Designing a nanobody against Morchella tubulin-specific chaperone A

The site on tubulin-specific chaperone A from Morchella is helical and strongly acidic, with a few nonpolar and aromatic side chains among its carboxylates. A binder has to cover this surface while compensating the charged groups it removes from water. Nothing here is measured: all structures and outcomes come from a model that predicts structure.

Target sequence, possibly one domain of the protein: MLFRLTARSLLTPRAPPTRTLASTSFSGRNPVDIKVDEISEQYAIAKDELEIAVEETEKRSIYAADDRATVREELEKLENLYRDSVSTLPAEQGEEIRRRVEQRIREFRNAVQELNKADLED

Starting nanobody: QVQLVESGGGSVQAGGSLRLSCVASGDIFSIYALGWFRQAPGKEREGVAALRKRSGKTYYADSVKGRFTVSLDNAKNTVYLQMNSLKPEDTALYYCAARSRGSSSSGWFGGVAYWGQGTQVTVSA

Predicted structure:
């Protein structure tokens, strides 16, 4: 079964769902959307902890090092979830997940690496 | 505006258990942390346990570690304090507290934006 790309344009209504070869049910969500939602939820958790850790680090709080460690834990969960999501789906679906989320994850990882430099200055 | 309503207080013998509940209502999406404080007569209010709403990370005062557990049911907007191995020194008025993002404070117990009315816990020897 072939998915009609033109039926997804913003200017035309989406045709009623046709079952795809990827086997999403006619009433179910596709696997890529499910995984991206899971990744986005973990990203939001990790981002909240990053914001806390940045604030505590700027204040030189006695909690700052523990909060930085928490961010690393949440980033590890995010990285594992991302890698598992890409590897457990067919290659085309895994590549779509990568396109939708990889840049956010890379930017977040870089922000955590910058924050971790405070461990050397504590 | 957020409203916090505690329940579950009461009297129990030393070594016993109680579970406190606190239901949050109103603008609950502004809340990033929930927790419990207590105040014994003639003493300062002190932090007992706290929980970050989205991550679930928790923190406990040293006096209650290993005995008390804070948890959250997001579907019911209810935070719990399970209190085990209760001691007479745990006797206090227990308050539910909520902290919103943007409060300028540090640590786990600073920056409380909303308080409940309190529920009494009495532990007899």
């Amino acid at each position: 079964m072939l998915f009609r790309l033109t039926a997804r344009s913003l200017l035309t209504p989406r045709a009623p769902p046709t079952r795809t070869l990827a086997s999403t049910s006619f009433s179910g969500r596709n696997p890529v959307d499910i995984k991206v939602d899971e990744i986005s939820e973990q990203y939001a958790i990790a981002k909240d902890e990053l914001e806390i850790a940045v604030e505590e680090t700027e204040k030189r709080s006695i909690y700052a090092a523990d909060d930085r460690a928490t961010v690393r834990e949440e980033l590890e969960k995010l990285e594992n979830l991302y890698r598992d999501s890409v590897s457990t789906l067919p290659a085309e679906q895994g590549e779509e997940i990568r396109r939708r989320v990889e840049q956010r994850i890379r930017e977040f990882r870089n922000a955590v690496q910058e924050l971790n430099k405070a461990d050397l200055e504590d | 505006q957020v409203q916090l309503v505690e329940s579950g207080g009461g009297s129990v013998q030393a070594g016993g258990s109680l579970r406190l509940s606190c239901v949050a209502s109103g603008d609950i999406f502004s809340i990033y942390a929930l927790g419990w404080f207590r105040q014994a007569p003639g003493k300062e209010r002190e932090g007992v346990a706290a929980l970050r709403k989205r991550s679930g990370k928790t923190y406990y005062a040293d006096s209650v570690k290993g005995r008390f557990t804070v948890s959250l049911d997001n579907a019911k907007n209810t935070v719990y304090l399970q209190m085990n191995s209760l001691k007479p020194e745990d006797t206090a008025l227990y308050y539910c507290a909520a902290r919103s993002r943007g409060s300028s404070s540090s640590g786990w117990f600073g920056g409380v934006a909303y308080w409940g009315q309190g529920t009494q816990v009495t532990v007899s020897a």

Numbering runs sequentially along each chain, without an antibody numbering scheme. Every edit is to the binder, and each mutant is compared with the parent, the best design up to that point.

Mutant 1. Y32R in CDR1 and W108F in CDR3 together rank far lower than the starting design. In the parent, Tyr32 rests against the target's Ile52, and Trp108 against its Tyr63. The mutant has no reliable pose. One edit puts a charge beside a hydrocarbon side chain and the other shrinks an aromatic surface, so either could be responsible. Neither is kept.

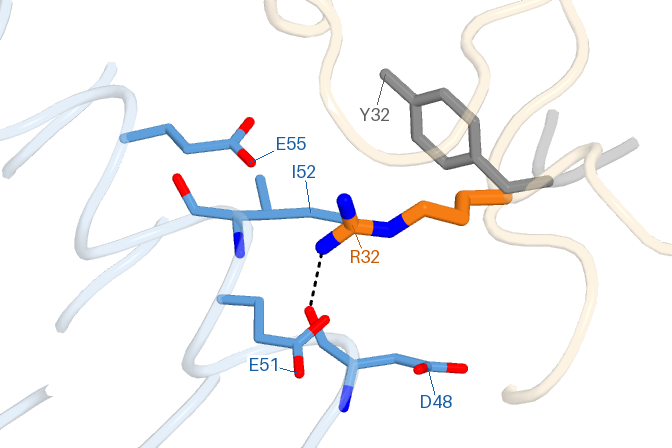
Y32R near the target's Asp48, Glu51, Ile52 and Glu55, with the old side chain gray, the new one orange and target residues blue. Dashes in these pictures mark polar contacts in a single prediction; some don't hold up in repeat predictions, and the text doesn't count them.

Mutant 2. Y59L, in CDR2, comes out behind in the prediction. The parent's Tyr59 lies against the target's Tyr63, whereas the leucine mutant cannot be placed with confidence. A flat ring may suit this aromatic neighbor better than a branched chain does. Tyr59 stays.

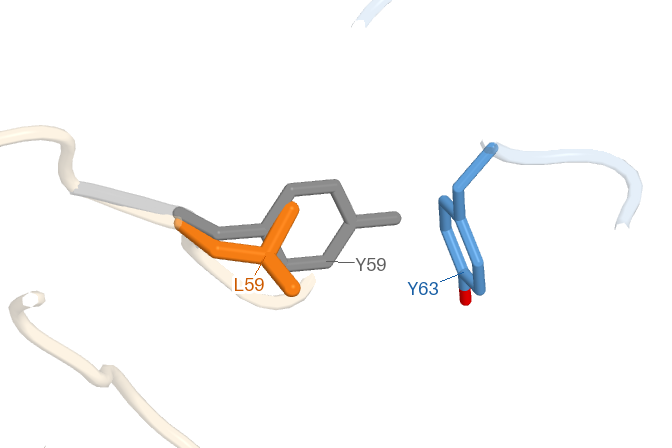
Y59L beside the target's Tyr63, with the mutant laid onto the parent's pose.

Mutant 3. For K57G, in CDR2, the predicted effect is strongly negative. Lys57 lies along the target's Thr70 and hydrogen-bonds to it, and with glycine no dependable pose emerges. Losing the side chain removes a positive charge and may also loosen the backbone. The edit is dropped.

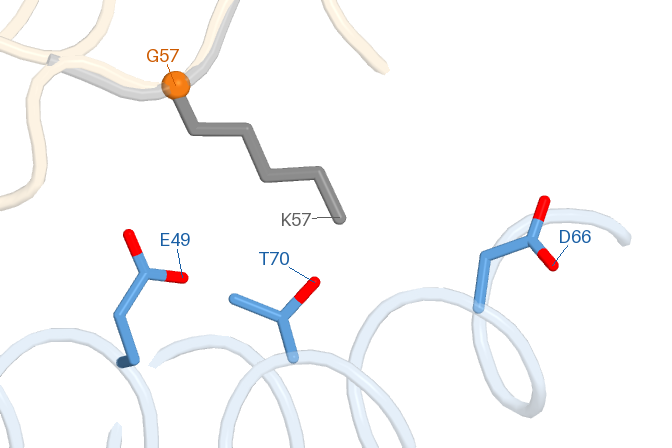
K57G near the target's Glu49, Asp66 and Thr70, with the mutant laid onto the parent's pose.

Mutant 4. K57R, combined with R101K in CDR3, is computed to be unfavorable. Arg57 keeps the lysine's contacts with the target's Thr70 and adds a salt bridge to its Asp67. Lys101 pairs with the target's Asp48, as Arg101 did. These contacts do not explain the decline, and the parent is retained.

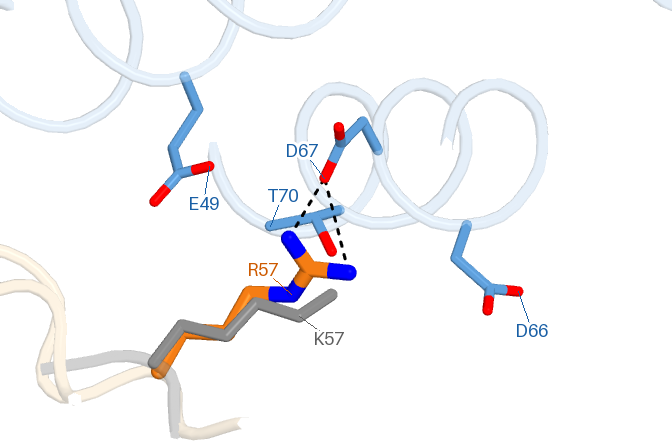
K57R among the target's Glu49, Asp66, Asp67 and Thr70.

Mutant 5. S105R, in CDR3, ranks higher. Ser105 offered only a backbone hydrogen bond to the target's Lys59. Arg105 forms a salt bridge with Glu51, leans on Ile52 and makes a backbone hydrogen bond to Glu55. Its neighbors gain hydrogen bonds too, Ser104 to the target's Glu55 and Lys59 and Ser106 to its Glu56, although Tyr32 slips away from Ile52. The long side chain probably helps seat the loop along the helix. This mutant becomes the parent.

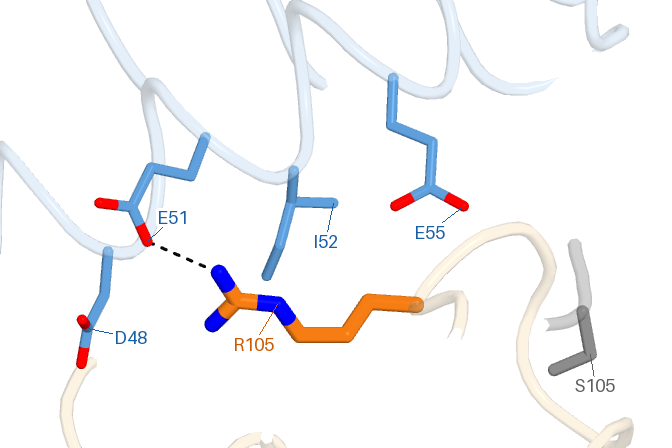
S105R by the target's Asp48, Glu51, Ile52 and Glu55, with the old binder laid onto the new pose.

Mutant 6. K57Y with G107Q, in CDR3, is predicted to be very harmful. In this parent, Lys57 forms salt bridges with the target's Asp66 and Asp67 while holding Thr70, and the Gly107 backbone hydrogen-bonds to the target's Glu56. The mutant yields no trustworthy pose. Lost charge and a crowded loop are both possible causes, and both edits are discarded.

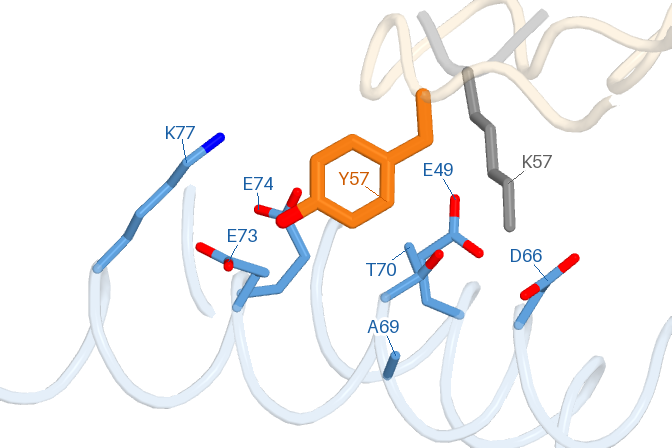
K57Y near the target's Glu49, Asp66, Thr70, Glu73 and Glu74.

Mutant 7. S104G and R105G together rank lower. Ser104's hydrogen bonds to the target's Glu55 and Lys59 give way to a glancing contact with Lys59. Gly105 makes a backbone hydrogen bond to Lys59 but loses the arginine's hold on Glu51, Ile52 and Glu55. The binder's Arg99 also comes close to the like charge of Lys59. New contacts, from Tyr32 to the target's Ile52 and from Arg54 to its Glu41, apparently do not compensate. The parent stands.

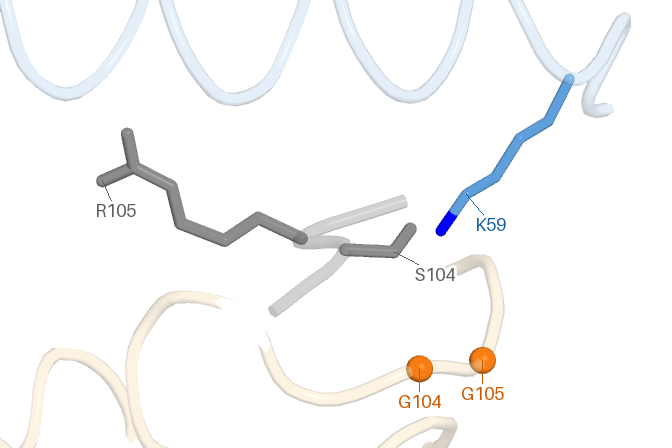
S104G and R105G by the target's Lys59, with the old binder laid onto the new pose.

Mutant 8. I28T, in CDR1, comes out far behind in the prediction. Neither side chain makes steady contact with the target, yet the pose shifts. The binder's Arg52 leaves the target's Ile52 and Ser55 leaves Glu49, while Tyr32 picks up Ile52 and Glu56, and Lys57 reaches Glu73. Ile28 may support the shape of its loop, and it is retained.

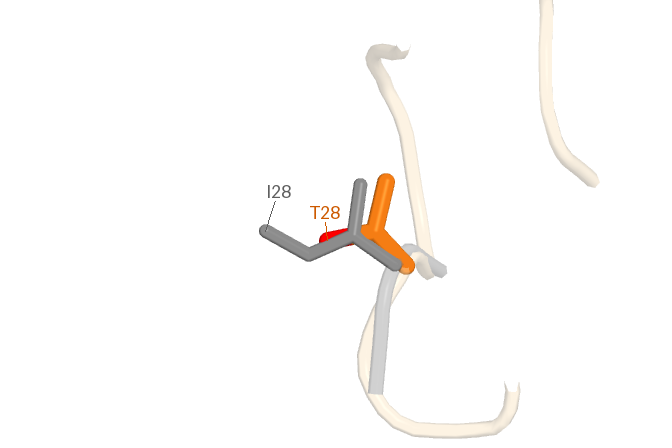
I28T, with the old binder laid onto the new pose and no target residue near enough to draw.

Mutant 9. K57Y paired with S100P, in CDR3, is computed to be highly unfavorable. Tyr57 rests on the target's Glu49, Thr70 and Glu74 and hydrogen-bonds to Glu74, but lacks the lysine's salt bridges. Position 100 has no lasting target contact as serine or proline. The pose moves, and CDR3 loses contacts with the target's Ile52, Glu55 and Glu56. Proline's backbone restriction could matter as much as the missing charge. Neither edit goes forward.

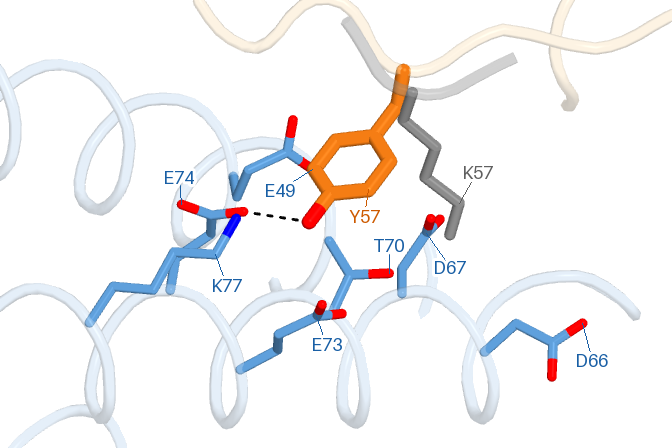
K57Y among the target's Glu49, Asp66, Asp67, Thr70, Glu73 and Glu74.

Mutant 10. Y32F with R101H ranks much lower. In the parent, Tyr32 only grazes the target's Ile52, while Arg101 forms a salt bridge with its Asp48. The mutant's placement is uncertain. Histidine is shorter than arginine and mostly neutral, so it may fail to pair with Asp48, though the lost tyrosine hydroxyl could also contribute. Both edits are set aside.

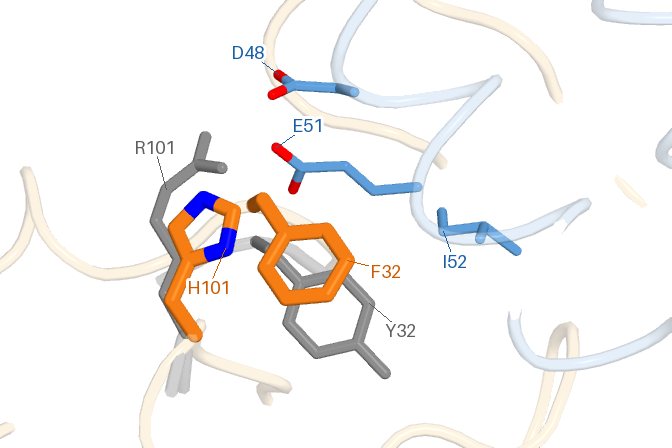
Y32F and R101H near the target's Asp48, Glu51 and Ile52.

Mutant 11. The predicted effect of S104F is sharply negative. Ser104 hydrogen-bonds to the target's Glu55 and Lys59, and the phenylalanine mutant has no convincing pose. A bulky ring without a polar group seems ill suited to these charged partners. Serine stays.

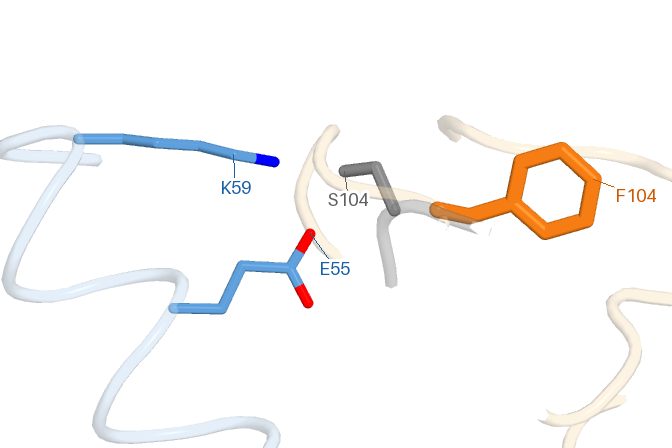
S104F beside the target's Glu55 and Lys59.

Mutant 12. K57A is predicted to be harmful. Alanine only brushes the target's Glu49 and Thr70, giving up the bonds to Asp66, Asp67 and Thr70. In CDR3, Ser104 and Arg105 lose hydrogen bonds as well, and scattered gains by Tyr32, Tyr59 and Ser106 do not appear to make up the difference. This single edit suggests that a long, positive side chain matters here, so Lys57 remains.

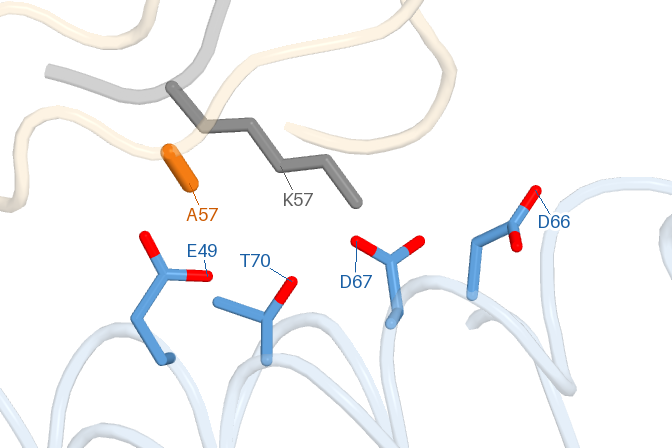
K57A near the target's Glu49, Asp66, Asp67 and Thr70.

Mutant 13. Y59H and R105Y together come out ahead in the prediction. His59 preserves the contact with the target's Tyr63, consistent with a preference for a ring. Tyr105 gives up the salt bridge to the target's Glu51, but lies across Glu51, Ile52 and Glu55 and keeps the backbone hydrogen bond to Glu55. Tyr32 returns to Ile52. Broad coverage may serve position 105 as well as charge does, though the gain cannot be assigned to either edit. Both pass into the new parent.

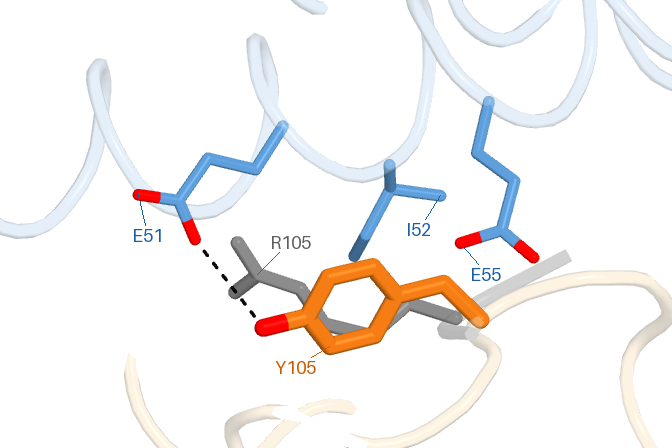
R105Y by the target's Glu51, Ile52 and Glu55, with the old binder laid onto the new pose.

Mutant 14. R52S, in CDR2, ranks far lower. The binder's Arg52 forms salt bridges with the target's Glu49 and Asp67 and leans on its Ile52. With serine, the model finds no secure pose, probably because a short, neutral side chain cannot span those acids. Arg52 is kept.

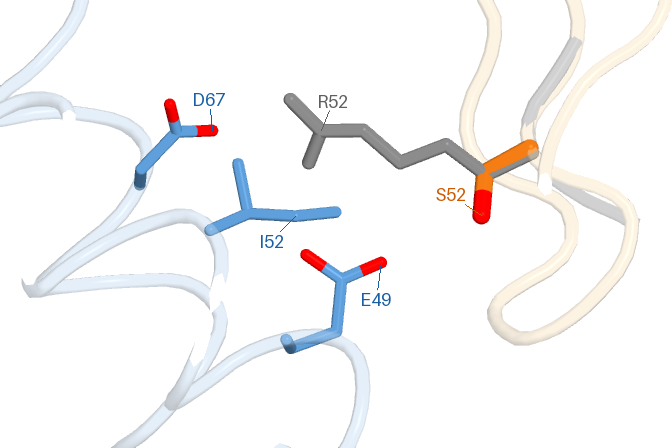
R52S near the target's Glu49, Ile52 and Asp67, with the mutant laid onto the parent's pose.

Mutant 15. D27N, in CDR1, is computed to be strongly unfavorable. Neither aspartate nor asparagine touches the target consistently, so the contacts leave this result unexplained. Removing a negative charge does not automatically help against an acidic site. The parent is unchanged.

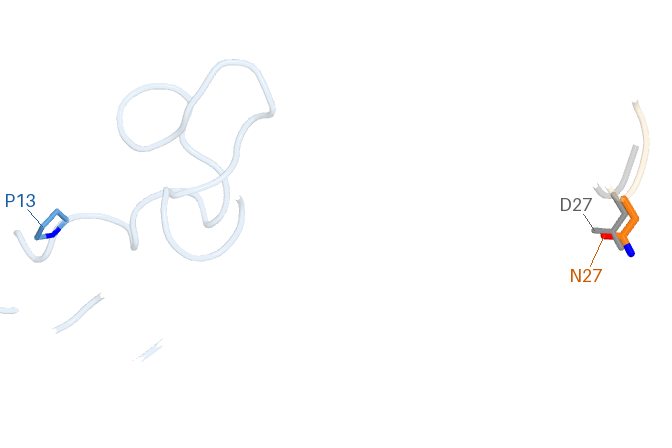
D27N with the target's Pro13.

Mutant 16. Y32W is predicted to be helpful. Tryptophan rests on the target's Ile52 as tyrosine did, and its larger ring may cover that side chain more fully. Meanwhile, Lys57 trades its salt bridges to the target's Asp66 and Asp67, and its hydrogen bond to Thr70, for a salt bridge to Glu73. The edit is carried forward.

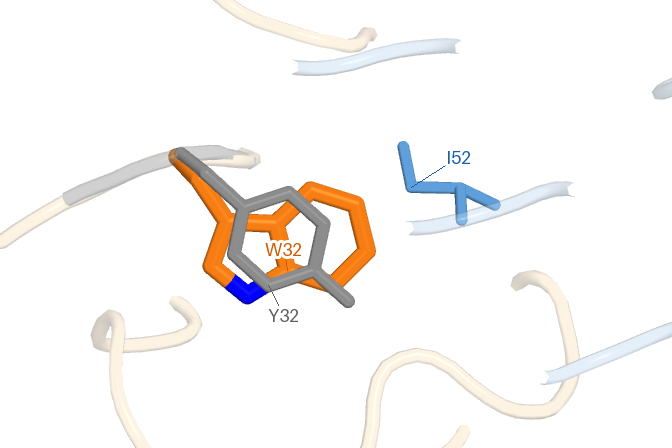
Y32W beside the target's Ile52.

Mutant 17. S104L falls well behind in the prediction. Leucine makes only faint contact with the target's Glu55 and Lys59, to which serine hydrogen-bonded. The neighboring Tyr105 also loses its hydrogen bond to Glu51 and its packing against Glu51 and Glu55. Together with the phenylalanine and glycine mutants, this suggests that a small hydroxyl side chain suits the position. Ser104 stays.

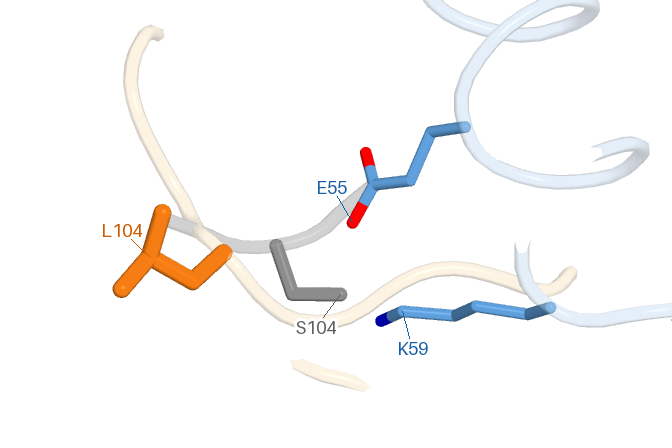
S104L beside the target's Glu55 and Lys59.

The best design overall is mutant 16, which differs from the start by Y32W, Y59H and S105Y. It ranks far higher than the starting nanobody, and its interface is predicted with confidence.

Final sequence: QVQLVESGGGSVQAGGSLRLSCVASGDIFSIWALGWFRQAPGKEREGVAALRKRSGKTHYADSVKGRFTVSLDNAKNTVYLQMNSLKPEDTALYYCAARSRGSSYSGWFGGVAYWGQGTQVTVSA

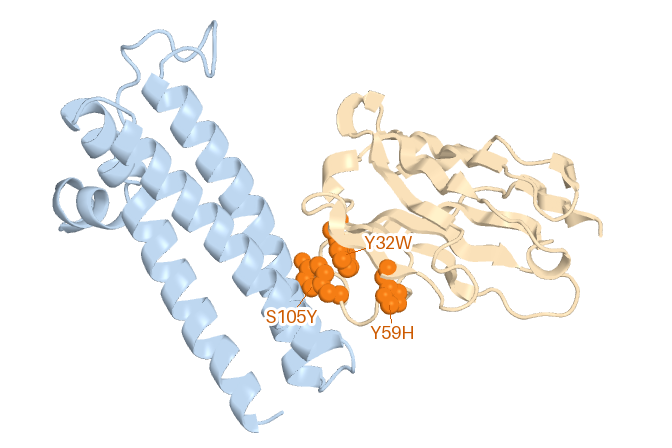
The final complex, with the target pale blue, the binder pale orange and side chains that differ from the start as orange spheres.

Against this target, the predictions favor long, positive side chains facing the acids: the binder's Arg52 at Glu49 and Asp67, Arg54 and Arg101 at Asp48, and Lys57 near Thr70 and Glu73. They favor rings on the less polar patches, with Trp32 and Tyr105 at the target's Ile52, and His59 and Trp108 at its Tyr63. Small residues supply hydrogen bonds, Ser104 to the target's Glu55 and Lys59, Ser55 to Glu49, and Ser106 and the Gly107 backbone to Glu56. Support varies, since Arg54, Ser55 and Ser106 are never edited, and positions 101, 107 and 108 change only alongside others.

The predictions disfavor short, neutral residues at binder positions 52 and 57, bulky nonpolar ones at 104, and leucine at 59. They also argue for keeping Asp27 and Ile28, where modest edits carry a large computed cost even without steady target contact.